# A Helical Minibinder Against Blr5530

On the Blr5530 protein from Hyphomicrobiales, the binder covered a surface of short helices and loops, where arginines lay among leucines and small polar residues. All structures and binding outcomes described here were predicted by computation, and none came from an assay.

Target sequence: MLDVSKATAVGANIRQARIAKGLTLDQLARQSDLTRGYISLVERNLKIPSLAALLRMAAALEVNVANFFDPNAEPAPRYTLFRREGGNVPLFQDTFGVVPLATGRTRKMMEPFLLSPPHKSATRASHAGEELLFVINGKIAIKLDGEELVLGKGDCLYFSGETPHEVRSLGRQKAEVLVVVAQNATT

Starting binder, a 64-residue miniprotein: MSLEELEFAFEKAFDKMDEAFLDSLIELAEEYGIDRETAAAIYEFFNKWYEKFSNKFFEFIRSQ

Each mutant was compared with the parent sequence, meaning the best design up to that point. Substitutions always refer to the binder.

## The polar face around target T24 and R36

The first mutant was E11Q+N47T. Binder E11 had hydrogen-bonded to target T24 and paired with R30, while binder N47 grazed target R36 and G37. Introducing the pair brought a large decline in predicted binding. No reliable pose emerged, possibly because neutral glutamine could not replace the salt bridge.

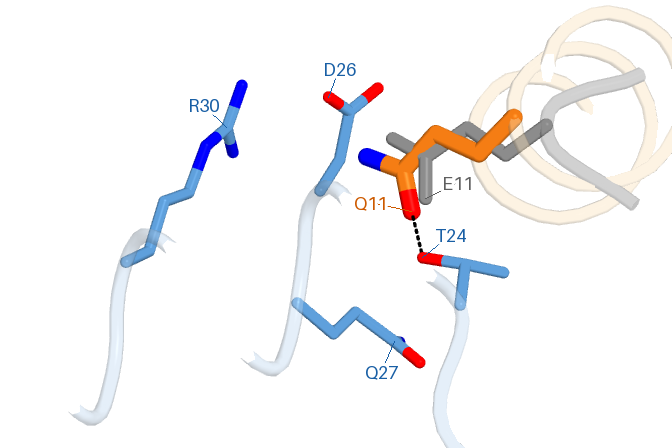
E11Q near target T24, D26, Q27 and R30, with the old side chain gray, the new one orange and target residues blue. Only one of the repeated predictions is pictured each time, with dashes for its possible hydrogen bonds; the text counts only contacts that most of the models share.

D18T+E44D+Y50Q altered binder D18, which engaged target L25, R36 and S40; E44, which met target L41 and K47; and Y50, which rested on target R36. The computed verdict was a heavy loss. The complex could not be modelled with confidence, and removing both a charge and a ring from beside target R36 may have contributed.

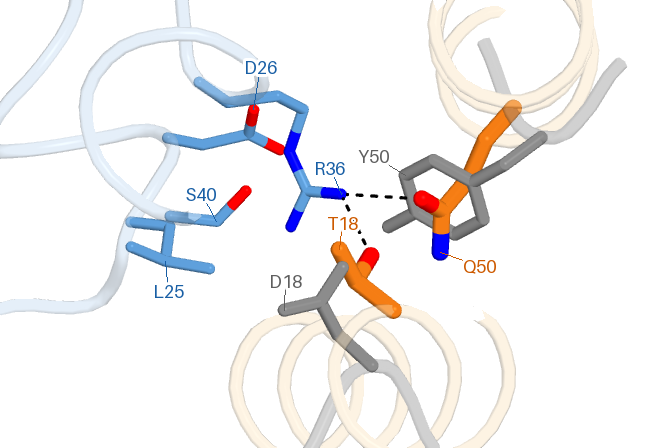
D18T and Y50Q with target L25, D26, R36 and S40.

In L22F+E44G, the original leucine had lain against target R44 and the glutamate against target L41 and K47. This mutant ended up binding far worse in the prediction. Phenylalanine still met target R44, but binder D23 lost its salt bridge there, and glycine scarcely reached target L41. Added bulk or a glycine-weakened helix could have been responsible.

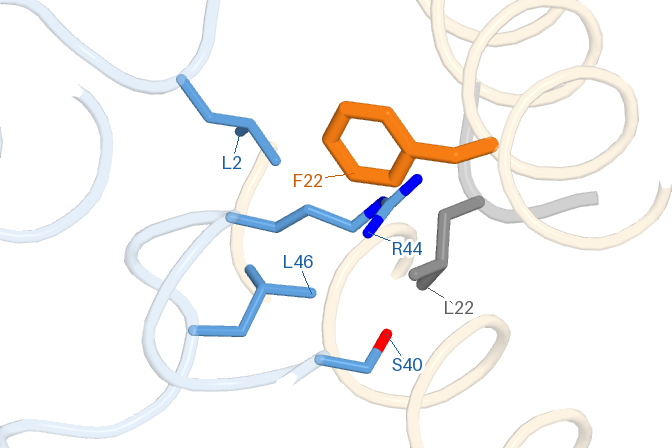
L22F among target L2, S40, R44 and L46.

E11K+K12E+R36Y reversed the charges of binder E11, the partner of target R30, and K12, which brushed target T24; it also replaced binder R36, which lay on target L46. What followed was a steep decline in predicted binding. The pose was uncertain, although repulsion between the new lysine and target R30 was a plausible cause.

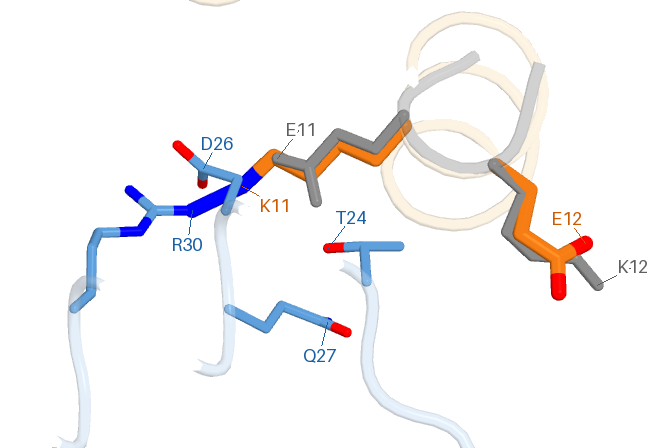
E11K and K12E beside target T24, D26, Q27 and R30.

## Target R15, R44 and the flanking contacts

A9E+E19D changed binder A9, which had no lasting target contact, and E19, which paired with target R15. The predicted verdict was a gain, and this mutant became the parent sequence. Binder E9 stayed off the interface, while D19 bridged both target R15 and R44 and added a backbone hydrogen bond with R44. The shorter acid probably fitted better between the arginines, though it was not tested alone.

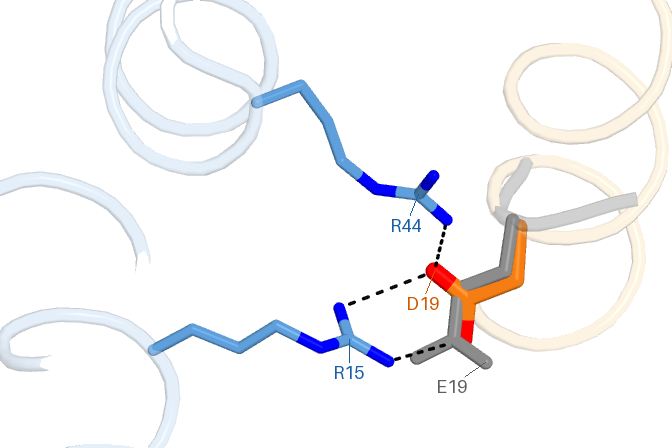
E19D with target R15 and R44.

F8N+K12Q+R36I replaced a ring lying on target T24 and Q27, a lysine brushing T24, and an arginine resting on L46. The binder ended up with weaker predicted binding. Binder N8 hydrogen-bonded to target Q27, Q12 met T24 and I36 kept the L46 contact, which suggested that these did not make up for the lost aromatic packing.

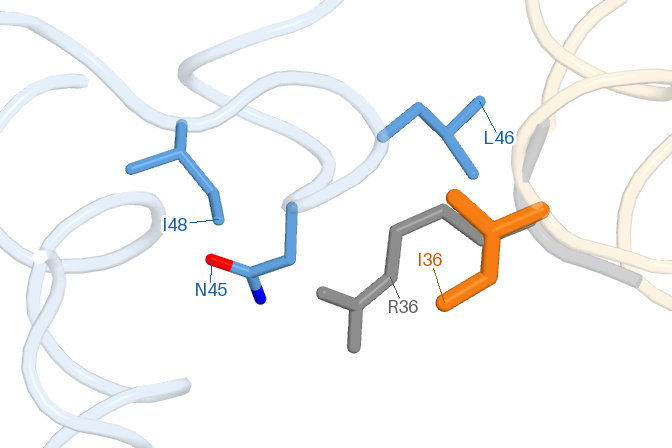
R36I near target N45, L46 and I48.

E11Q+A39G revisited the partner of target T24 and R30, along with an alanine at the edge of target L46. Introducing them lowered predicted binding. Binder Q11 kept the T24 hydrogen bond but lost the R30 salt bridge, and binder D19 lost its backbone hydrogen bond with target R44. The charge probably mattered, although glycine might also have loosened the second helix.

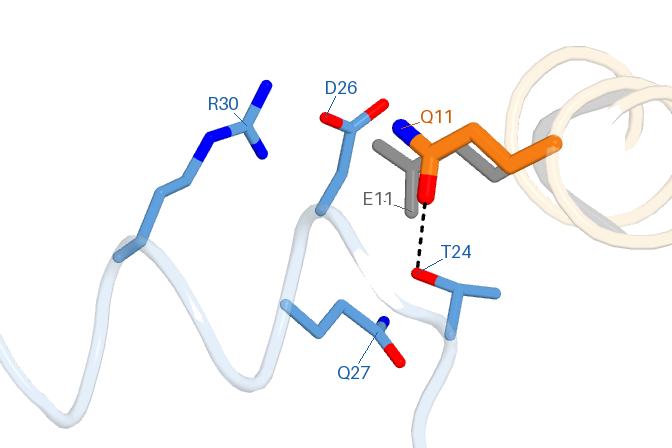
E11Q facing target T24, D26, Q27 and R30.

D18E+R36L+N47H lengthened the acid that held target R36 and S40, and replaced the residues lying on target L46 and skimming target R36 and G37. The computed verdict was a large loss. With no trustworthy pose, the cause remained open, but glutamate may have overshot a site suited to aspartate.

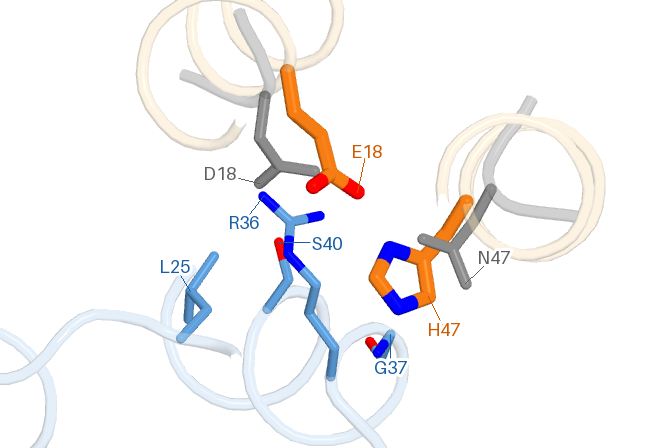
D18E and N47H, laid onto the parent's pose, with target L25, R36, G37 and S40.

E11R+D19E+L22F changed the acid paired with target R30, the acid bridging target R15 and R44, and the leucine against R44. This mutant was predicted to bind much worse. It had no dependable pose; setting an arginine opposite target R30 was one likely liability.

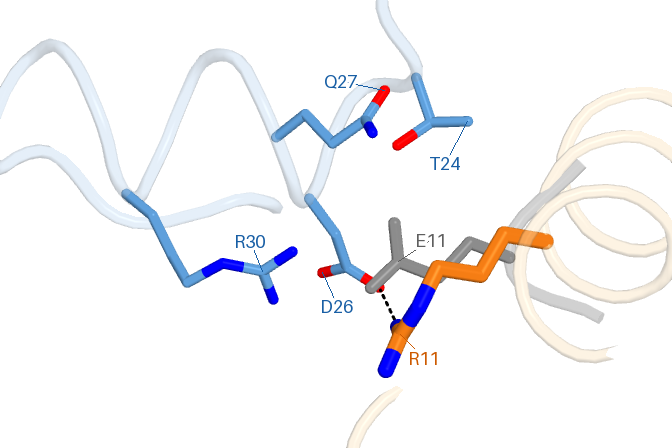
E11R near target T24, D26, Q27 and R30.

## Target L41, L46 and the interface rim

In D23E+A40E, the aspartate had formed a salt bridge with target R44 and the alanine had sat on target L41. The result was a sharp decline in predicted binding. Binder E40 paired with target K47, but E23 hardly reached target R44, and binder I26, R36 and E44 lost their packing. The new ion pair apparently could not offset these losses.

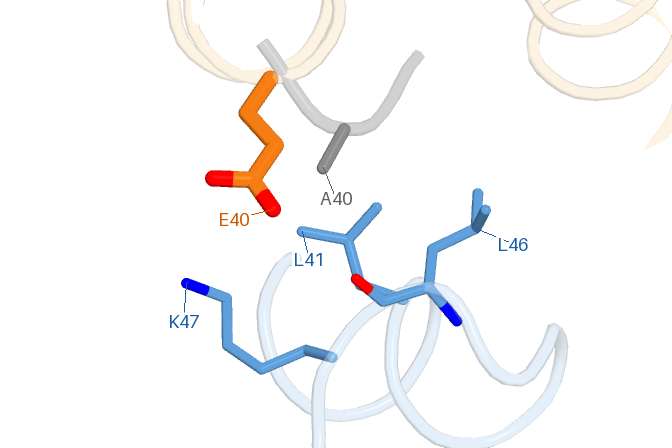
A40E with target L41, L46 and K47.

F14E+I26L altered binder F14, which made a backbone hydrogen bond with target R36, and I26, which leaned on target R44. The predicted verdict was neutral, so the parent sequence stayed. Binder E14 lay near the like-charged target D26, while L26 packed on target L46 instead. The contacts did not explain why that added charge was tolerated.

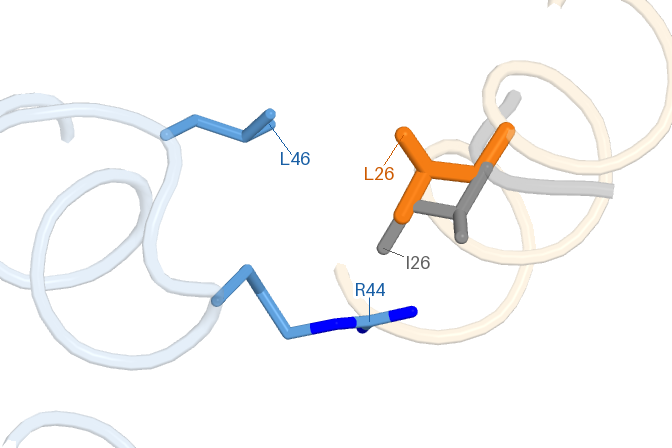
I26L beside target R44 and L46.

F8Y+F45L+Y50L changed three rings: binder F8 on target T24 and Q27, F45 away from the interface, and Y50 on target R36. This mutant ended up binding better in the model and became the parent sequence. Binder Y8 kept its packing and hydrogen-bonded to the backbone of target G22. Binder L45 stayed clear, L50 only grazed target R36, and N47 now hydrogen-bonded to that arginine. The tyrosine hydroxyl was a plausible, unproven source of the gain.

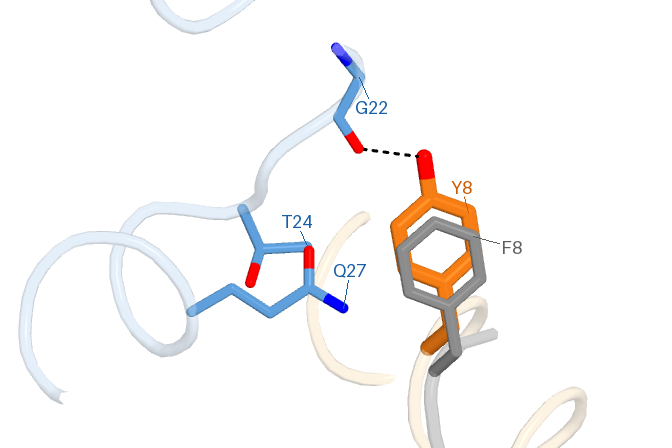
F8Y with target G22, T24 and Q27.

Y8F+L22Q+E44Q removed that hydroxyl from beside target G22 and replaced the binder residues packed on target R44 and L41. Together they brought a large drop in predicted binding. The G22 hydrogen bond disappeared, although binder Q22 gained hydrogen bonds to target S40 and Q44 still met target L41. The missing hydroxyl, or the cost of burying a polar amide at position 22, may have outweighed the new bonds.

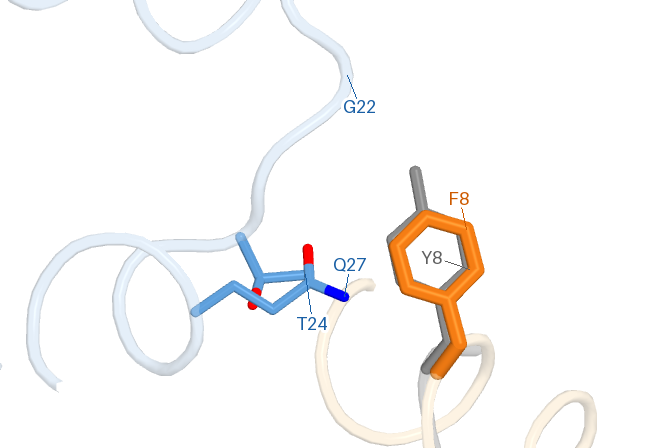
Y8F against target G22, T24 and Q27.

## The target's arginines and the binder's periphery

E11N+D15Q neutralized the partner of target R30 and also binder D15, which bridged target R18 and R36 and hydrogen-bonded to the L25 backbone. The computed verdict was a severe loss. No convincing pose remained, probably because amides could not supply the charge that these arginines favored.

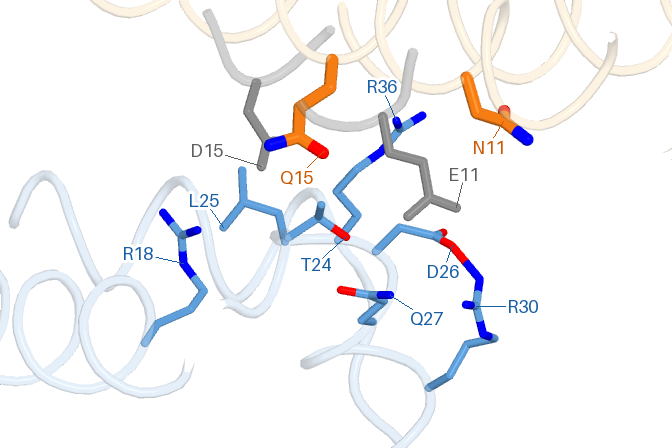
D15Q and E11N amid target R18, T24, L25, D26, R30 and R36.

A39Q+A40V enlarged two alanines, one barely reaching target L46 and the other resting on target L41. The binder was predicted to bind about as well as before, and the pair was not kept. Both new residues packed on target L46 and valine retained L41, but binder E44 lost its L41 contact, so the changes may have cancelled.

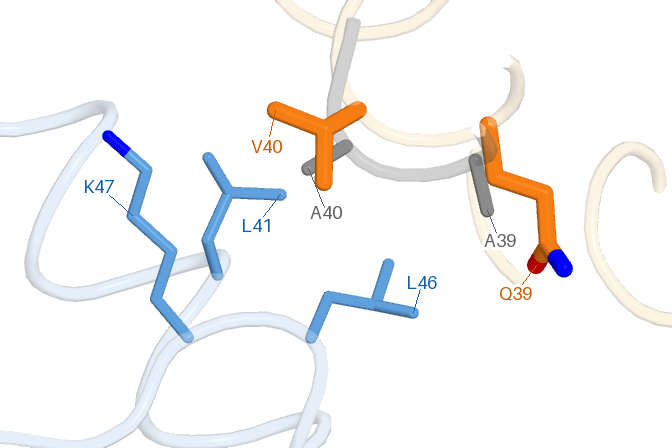
A40V and A39Q near target L41, L46 and K47.

S2T+W49Y changed a loop serine and a second-helix tryptophan, neither in steady contact with the target. Introducing them produced no real shift in predicted binding, and the parent sequence stood. The replacements also stayed off the interface, which probably explained the indifference.

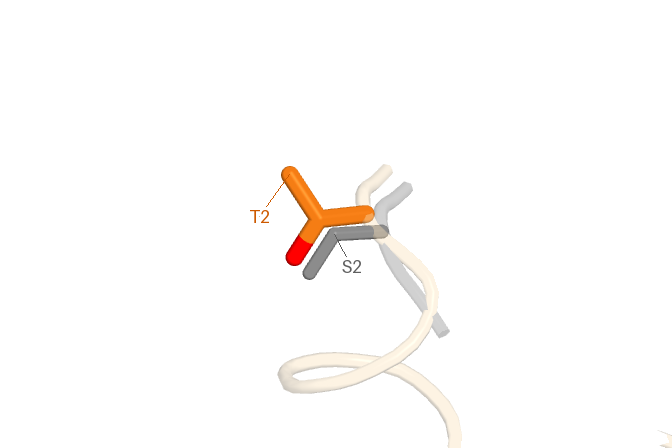
S2T, with no target residue close enough to be drawn.

## What the surface favored

The best design carried A9E+E19D and F8Y+F45L+Y50L. It was predicted to bind better than the start, with a confidently modelled interface.

Final binder: MSLEELEYEFEKAFDKMDDAFLDSLIELAEEYGIDRETAAAIYELFNKWLEKFSNKFFEFIRSQ

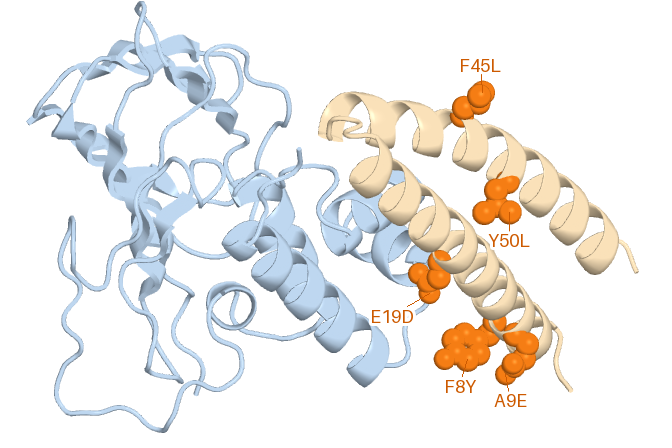
The final complex, with the target pale blue, the binder pale orange and side chains that differ from the start as orange spheres.

Because substitutions always came in groups, preferences at single positions remained inferences. The predictions favored a row of acids along the binder's first helix: E11 for target R30, D15 for target R18 and R36, D18 for target R36 and S40, D19 for target R15 and R44, and D23 for target R44. Aspartate appeared preferable to glutamate at positions 18, 19 and 23.

Around these charges, they favored tyrosine at binder position 8, reaching the target G22 backbone, leucine at 22 against target R44, and a small nonpolar residue at 40 on target L41. Binder Y43, never varied, packed on target G37, S40 and L41, and every mutant that replaced binder E44 or R36 fared worse. The predictions argued against neutralizing or reversing the acids, placing phenylalanine or glutamine at 22, charging position 40, or putting glycine in the second helix.